# Mutating an antibody against a VOC domain-containing protein

The antibody covered a mixed surface on a VOC domain-containing protein from Pseudomonadota: exposed strands, neighbouring helices with small hydrophobic side chains, and a charged C-terminal tail. All structures and binding outcomes described here came from computation, and none was measured.

Target sequence: MSILFGGIRQLGMVVHDCEEAMRQWGRLGVGPFFTMRFTVDDFIFRGKPSPAPDVTLCFAHSGPLQVELIQQHNDVPSVWREFLDSGREGTQHVAAWYADHPTFDAKKAELVSKGLPLIQEGGSRAADARFAYFDSGEPGGLMIEISEALVPAGAAARLHMEQEAEQWDGVQLVADRR

Starting antibody Fv: VH: QVQLQQSGPELVRPGASVKMSCKASGYTITEHEMHWVKQRPGQALEWIGMINPFLGVITLNQKFRGKATLNVDKSSNTAYMQLSSLTSEDSAVYYCARRNNIIDYWGQGTTLTVSS VL: DIQMTQSPASLSASVGETVTITCRASENIGKVLTWYQQKQGKSPQLLVYNSNYLDEGVPSRFSGSGSGTQFSLKINSLQPEDFGGYFCQHGHFFLFTFGGGTKLEVK

Here is the predicted structure of the unmutated complex.
């Protein structure tokens, strides 16, 4: 797995309680966290247009690697709901990030052509960013995500998060500024 | 129907504090971020900050740190903003606004007049 | 920080005319730009998001365009109800910035 989907930029975790998970990561020196409530646009689950998941996302950086914590609030089907319903909590996916729509489209098509099952996809129209989750075939169920996290607005936000992490004194778990 | 009903006009003296409210109806307040925005007469809108009411997490514009305090009362489905150490520069209309991926609904505004 | 510069600050036009309002970002923001209408004494109303996506119920005479640093809101064939204030907004994750606004007045 050297060059198929690029570098891993995110460790994605699905949790029952984002607040507790943030505290746990904070005790390990990972912070500050940035949070958002997000309703997925244009959600397709297992090949079908589907009701939108409603999630809380919490992000912190460990250098260039982002830790993402995901808590789903509604009962609609998703890979996140399935993970929790199976009795699991913790690492659910790793992600590679792309800076523009054509590159994301080409990579998605390449992964499909290589036989990776595309399980869910969606995005945020407000953020101009899409994502796609693939089954890796790994027996533990780790998924592969690709996302348009590095479109201009997203890249600026992630650079800011990295800078805050470099300067973090370990005190305030959740960032309260730009 | 989503509605944000803000508290009535306030007339206060310099140095005082004021607390204004934003009552949500048509949805549960913990489902979406609540933003606060200042608009002085004839001037642009200015973002004050937001609260994620599920987590109780507050993000403030640096300009308003120490000036604004944001809270939510989940049981009454109401968001609050307190402004402290008031000066004439704080005279403005203040809006609450819900964000569902984008800011989609606004309250009617609360007019604050700071007068000596 | 990202600055939004909106022009013109004031614009006079007649019913039936076509007008264009512009907004410039100090940095590349992709298509993460929203337009609001604010009639005098009223709260803002959403018109366009993601640069060119029209909100539900907004008349088709409104259109948005642009990406990167240059954005426009176009109003074709102005109607009496279109006069008022307009402003752009950018925000992603944690900070939200507004343009200076445009007052559209009847000539």
């Amino acid at each position: 797995m050297s060059i198929l989907f690029g570098g891993i930029r995110q460790l994605g975790m699905v949790v029952h309680d984002c607040e507790e998970a943030m505290r746990q990561w904070g005790r390990l020196g990972v912070g500050p966290f940035f949070t958002m409530r997000f309703t997925v646009d244009d959600f397709i689950f297992r090949g079908k247009p589907s009701p939108a998941p409603d999630v809380t996302l919490c992000f912190a950086h460990s250098g260039p690697l982002q830790v993402e914590l995901i808590q789903q609030h509604n009962d609609v089907p998703s890979v996140w709901r399935e993970f929790l319903d199976s009795g699991r909590e913790g690492t659910q996916h790793v992600a590679a990030w792309y800076a523009d729509h054509p590159t994301f489209d080409a990579k998605k098509a390449e992964l499909v052509s290589k036989g990776l099952p595309l399980i869910q996809e969606g995005g945020s129209r407000a953020a101009d960013a899409r994502f796609a989750y693939f089954d890796s075939g790994e027996p533990g169920g780790l998924m592969i995500e690709i996302s348009e996290a590095l479109v201009p607005a997203g890249a600026a936000a992630r650079l800011h998060m990295e800078q805050e992490a470099e300067q973090w004194d370990g005190v305030q778990l959740v960032a309260d500024r730009r | 129907q989503v509605q944000l009903q803000q508290s009535g006009p306030e007339l206060v003296r310099p140095g005082a504090s004021v607390k204004m409210s934003c009552k949500a109806s048509g949805y549960t307040i913990t489902e979406h971020e609540m933003h606060w925005v200042k608009q002085r007469p004839g001037q642009a809108l200015e973002w004050i900050g937001m609260i994620n009411p599920f987590l109780g997490v507050i993000t403030l514009n640096q300009k308003f740190r120490g000036k604004a305090t944001l809270n939510v009362d989940k049981s009454s489905n109401t968001a609050y903003m307190q402004l402290s150490s008031l000066t004439s520069e704080d005279s403005a209309v203040y809006y609450c606004a819900r964000r569902n991926n984008i800011i989609d609904y606004w309250g009617q505004g609360t007019t604050l007049t700071v007068s000596s | 920080d990202i600055q939004m510069t909106q022009s013109p600050a004031s614009l006079s036009a007649s019913v039936g005319e076509t007008v264009t309002i512009t907004c410039r970002a100090s940095e590349n923001i992709g298509k993460v730009l929203t337009w609001y209408q604010q009639k005098q004494g009223k709260s803002p109303q959403l018109l366009v998001y993601n640069s060119n996506y029209l909100d539900e119920g907004v008349p088709s005479r409104f259109s948005g365009s642009g990406s990167g640093t240059q954005f426009s809101l176009k109003i074709n064939s102005l109607q009496p109800e279109d006069f008022g204030g307009y402003f752009c907004q950018h925000g992603h994750f944690f900070l939200f910035t507004f343009g200076g606004g445009t007052k559209l007045e009847v000539k």

Numbering is sequential along each chain. Antibody residues are labelled heavy or light, and all others belong to the target. Each mutant was compared with the parent sequence, the best design up to that point.

## 1. Heavy 99 and light 95

Heavy p.Arg99Glu with light p.Leu95Asp increased predicted affinity, and the mutant became the parent sequence. Heavy 99 made no steady contact before or after. Light Leu95 had made none either, while its Asp replacement grazed target Arg177. Added negative charge may have suited the tail's arginines, but such sparse contacts explained little.

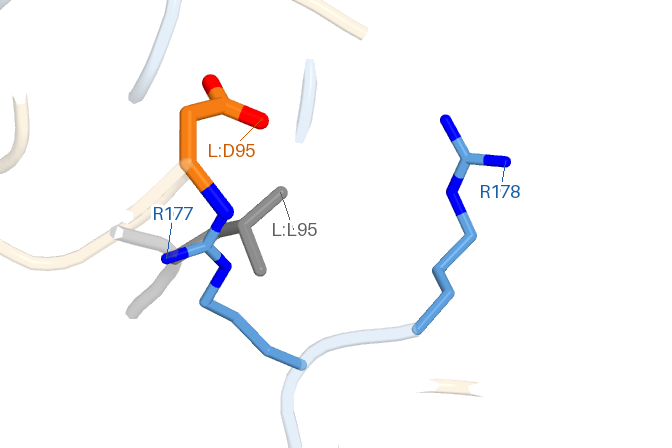
Light p.Leu95Asp near target Arg177 and Arg178, with the old side chain gray, the new one orange and target residues blue. Here and below, any dashes link polar atoms that lie close in one sampled model; the text goes by what most predictions agree on, which may be fewer bonds.

## 2. Heavy 54 and light 28 and 50

With heavy p.Phe54Ile, light p.Asn28Thr and light p.Asn50Asp, predicted affinity fell sharply, so the parent sequence stayed. The original residues had rested against target Gln71 and His73, Pro152, and Arg125, respectively. The mutant could not be placed reliably on the target, leaving the cause unresolved.

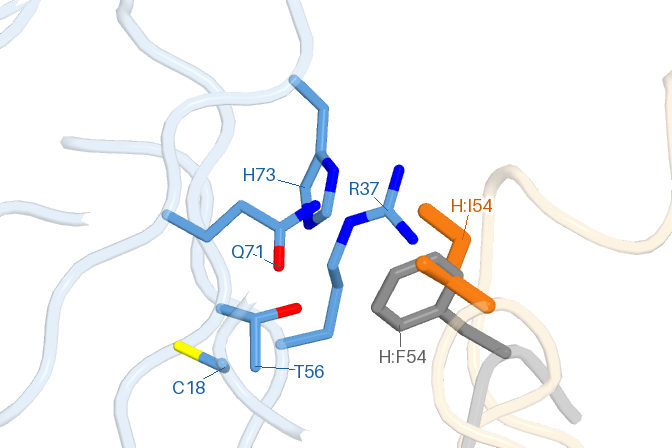
Heavy p.Phe54Ile with target Arg37, Thr56, Gln71 and His73.

## 3. Heavy 52 and 56 and light 92

Heavy p.Asn52Asp, heavy p.Gly56Asp and light p.His92Phe were predicted to improve binding, and all were carried forward. Light Phe92 extended the histidine's contact with target Ala127 to Met36, Ala153 and Ala157, a nonpolar patch suited to a hydrophobic ring. Heavy Asp56 gained a backbone hydrogen bond to Arg178, where glycine had no steady contact. Heavy 52 still only brushed Thr35. No single mutation could be credited.

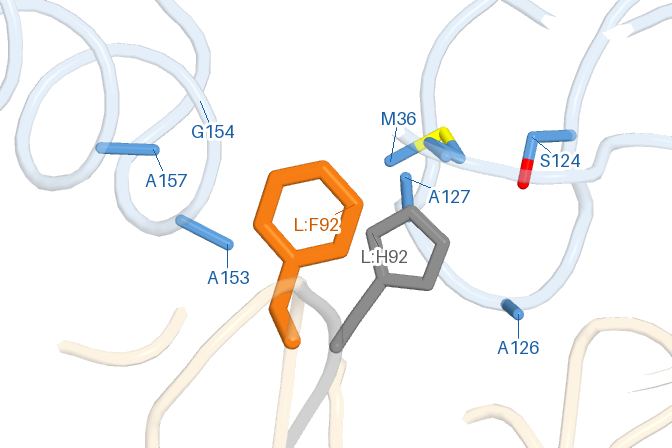
Light p.His92Phe among target Met36, Ala127, Ala153 and Ala157.

## 4. Light 93 and 94

Light p.Phe93Leu with light p.Phe94Ile left predicted affinity about the same and was not kept. Light Leu93 retained target Met36 and Phe59, lost Phe34, Thr35 and Met161, and gained Ala157 and Arg177. Light Ile94 preserved the ring's contacts and added a backbone hydrogen bond to Arg178. Aliphatic side chains apparently served this hydrophobic patch too.

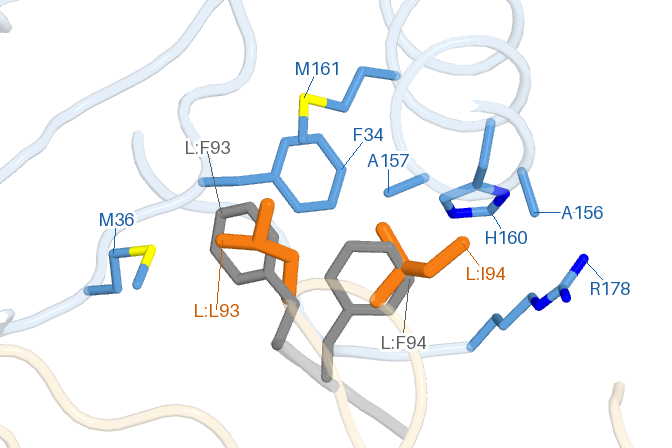
Light p.Phe93Leu and p.Phe94Ile beside target Phe34, Met36, Ala157 and His160.

## 5. Heavy 31, 54 and 101 and light 28

Predicted affinity held steady with heavy p.Glu31Asp, p.Phe54His and p.Asn101Ile plus light p.Asn28Leu, and the parent sequence remained. Heavy Asp31 turned a glancing contact with target Arg37 into a salt bridge. Heavy His54 exchanged Gln71 and His73 for a hydrogen bond to Glu19. Heavy Ile101 traded a hydrogen bond to the Thr39 backbone for packing against Met36, Phe38, Ala126 and Ala127, while light 28 loosened from Pro152. Gains and losses may have cancelled.

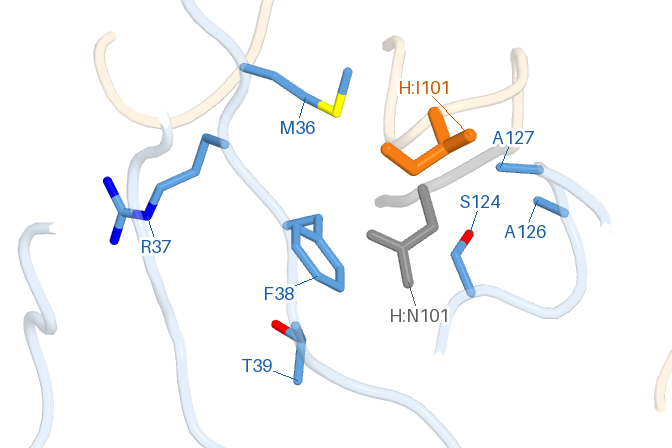
Heavy p.Asn101Ile near target Met36, Phe38, Thr39, Ala126 and Ala127.

## 6. Heavy 55 and light 50

Heavy p.Leu55Arg and light p.Asn50Ser made little difference to predicted affinity and were set aside. Heavy Arg55 kept leucine's packing on target Glu19 and Thr35, adding a salt bridge and a hydrogen bond to them, respectively. Light Ser50, like asparagine, bonded to the Arg125 backbone. Hydrogen bonds to Arg37 disappeared elsewhere, perhaps offsetting the gains.

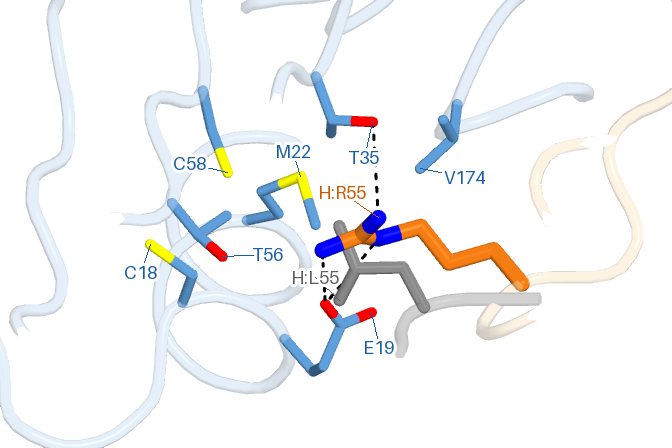
Heavy p.Leu55Arg beside target Glu19, Thr35 and Val174.

## 7. Light 53 and 92

Light p.Tyr53Arg with light p.Phe92Leu matched the parent sequence in predicted affinity without replacing it. Light Arg53 packed against target Arg125, which tyrosine had only skimmed, but brought like charges together. Light Leu92 kept Ala127 and Ala153 while losing Met36 and Ala157, suggesting that the ring's full reach was dispensable.

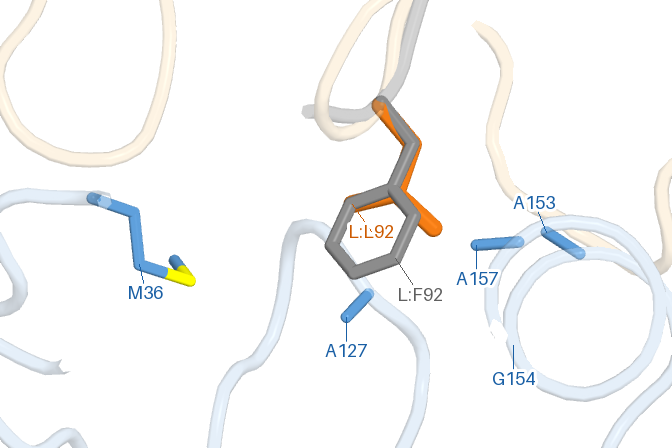
Light p.Phe92Leu with target Met36, Ala127, Ala153 and Ala157.

## 8. Heavy 33 and 100 and light 52 and 93

Predicted affinity rose with heavy p.Glu33Met, heavy p.Asn100Arg, light p.Asn52Asp and light p.Phe93Met, making this mutant the parent sequence. Heavy Met33 still lay against target Arg37 but lost glutamate's hydrogen bond to its backbone. Heavy Arg100 firmed up a faint contact with Thr39. Light Met93 kept only Met36 and Phe59, and light 52 remained out of contact. Nearby, light Phe94 gained Met161 and light Asn50 bonded to Asp128. Flexible side chains may have fitted better, though none was tested alone.

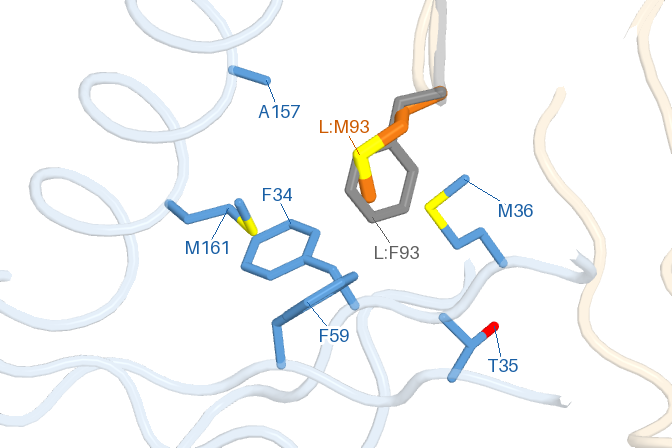
Light p.Phe93Met among target Phe34, Met36, Phe59 and Met161.

## 9. Heavy 54 and 59

Heavy p.Phe54Leu and p.Thr59Glu barely moved predicted affinity, and neither was retained. Heavy Leu54 gave up the ring's packing on target Gln71 and His73 for marginal contacts. Heavy Glu59 formed a salt bridge with Arg177, which threonine had only grazed, possibly compensating.

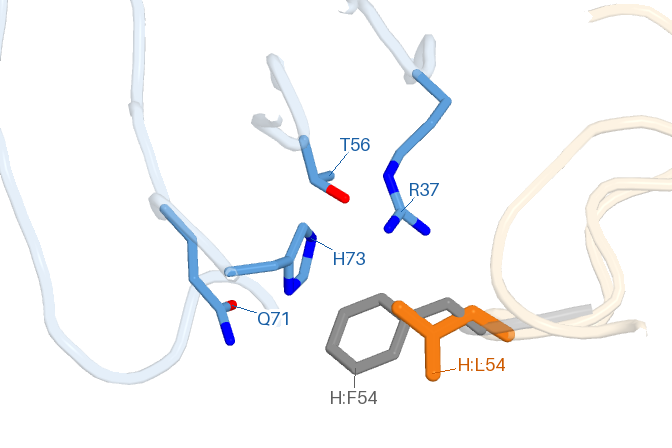
Heavy p.Phe54Leu near target Arg37, Thr56, Gln71 and His73.

## 10. Heavy 56 and light 29

After heavy p.Asp56Ser and light p.Ile29Val, predicted affinity was essentially unchanged, as was the parent sequence. Serine lost the salt bridge that heavy Asp56 had by then formed with target Arg178 but kept the backbone hydrogen bond, so the charge seemed optional. Light 29 only brushed Pro152 in either form.

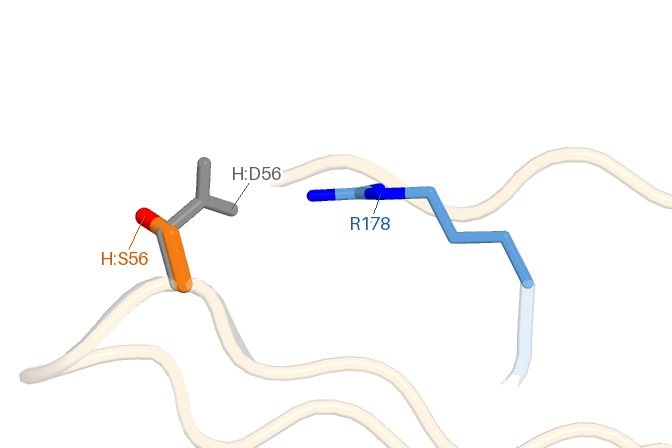
Heavy p.Asp56Ser beside target Arg178.

## 11. Heavy 56 and light 32

Heavy p.Asp56Pro with light p.Val32Tyr was predicted to impair binding and was discarded. Proline, which restricts the backbone and lacks an amide hydrogen, lost both bonds to target Arg178. Heavy Ile58 and Leu60 also lost their backbone pairing with Arg177. Light Tyr32 added Ala126 to valine's contacts with Ala127 and Ala153. A loosened hold on the tail was a plausible cause, although tyrosine's bulk could have contributed.

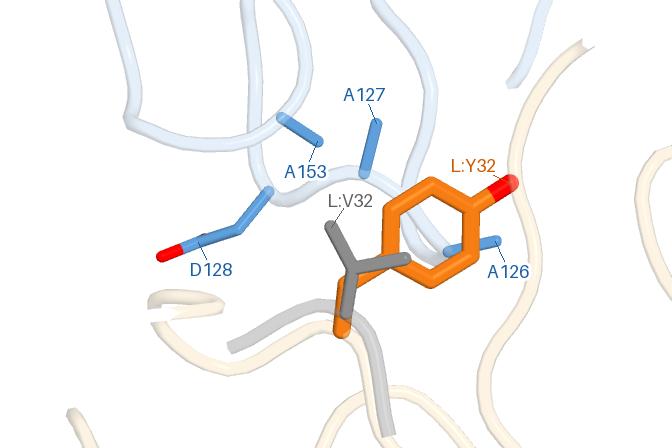
Light p.Val32Tyr with target Ala126, Ala127, Asp128 and Ala153.

## 12. Heavy 55 and 58 and light 92

Heavy p.Leu55Met, heavy p.Ile58Gln and light p.Phe92His gave similar predicted affinity and were not adopted. Heavy Gln58 lost isoleucine's backbone pairing with target Arg177 and its packing on Arg178. Heavy Met55 preserved leucine's contacts and gained a backbone hydrogen bond to Arg177, perhaps anchoring the tail another way. Light His92 kept only Ala153, again suggesting that phenylalanine was not essential.

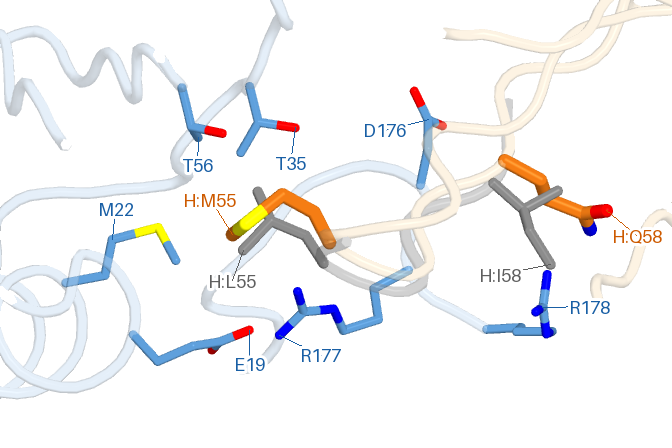
Heavy p.Leu55Met and p.Ile58Gln near target Glu19, Thr35, Arg177 and Arg178.

## 13. Heavy 28 and light 51

Heavy p.Thr28Ala and light p.Ser51Ala had no clear effect on predicted affinity, so the parent sequence stood. Neither position touched the target steadily before or after. Heavy Asp56 lost its salt bridge to Arg178 at no evident cost.

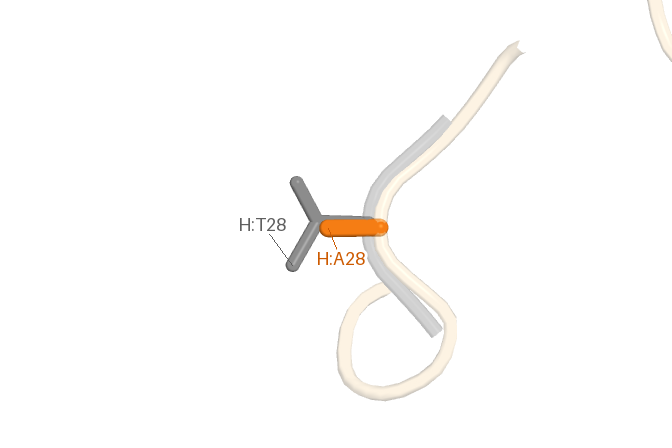
Heavy p.Thr28Ala, with no target residue close enough to draw.

## 14. Heavy 54 and 58 and light 32 and 93

Predicted affinity was lower with heavy p.Phe54Tyr, heavy p.Ile58Trp, light p.Val32Gly and light p.Met93Phe, which were all dropped. Heavy Tyr54 added a hydrogen bond to target Gln71, and light Phe93 spread over more of the hydrophobic patch. However, heavy Trp58 lost its pairing with Arg177, heavy Asp56 and Leu60 lost bonds to the tail, and light Gly32 gave up Ala127 and Ala153. These losses probably outweighed the gains.

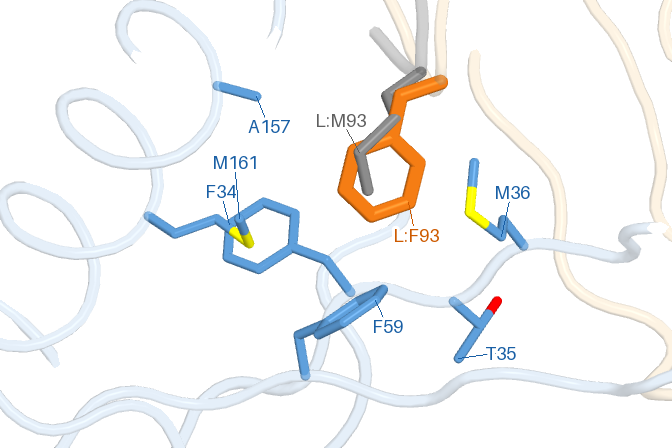
Light p.Met93Phe among target Phe34, Thr35, Met36, Phe59, Ala157 and Met161.

## What the predictions favored

The best design was mutant 8, which also carried the mutations of mutants 1 and 3. Its predicted affinity was far higher than the starting antibody's, and its interface was modelled with confidence.

Final antibody Fv: VH: QVQLQQSGPELVRPGASVKMSCKASGYTITEHMMHWVKQRPGQALEWIGMIDPFLDVITLNQKFRGKATLNVDKSSNTAYMQLSSLTSEDSAVYYCARERNIIDYWGQGTTLTVSS VL: DIQMTQSPASLSASVGETVTITCRASENIGKVLTWYQQKQGKSPQLLVYNSDYLDEGVPSRFSGSGSGTQFSLKINSLQPEDFGGYFCQHGFMFDFTFGGGTKLEVK

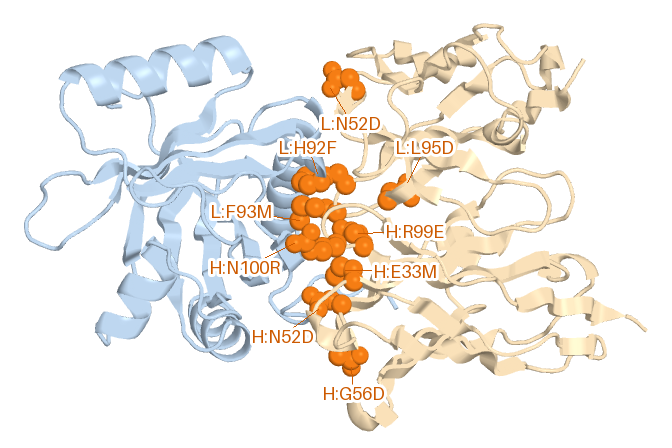
The final complex, with the target pale blue, the antibody pale orange and side chains differing from the start as orange spheres.

The predictions favored hydrophobic side chains at light 93 and 94 against target Phe34, Met36, Phe59, Ala157 and Met161, without requiring aromatic rings. Beside them, light Val32 and Phe92 covered Ala127 and Ala153, though light 92 also tolerated leucine or histidine. Small polar residues suited light 50, at the Arg125 backbone. Heavy Met33, Arg100 and Asn101 held the strand at Arg37 and Thr39, while heavy Phe54 covered Gln71 and His73.

At the tail, the models favored backbone hydrogen bonds to Arg177 and Arg178, made by heavy Asp56, Ile58 and Leu60, with serine also acceptable at heavy 56. Extra salt bridges brought no dependable gain.

The changes to avoid appeared only in combination: proline at heavy 56 with tyrosine at light 32, and the set containing tryptophan at heavy 58 and glycine at light 32. Both replaced light Val32 and loosened the tail. The largest predicted loss came from heavy Ile54 with light Thr28 and Asp50.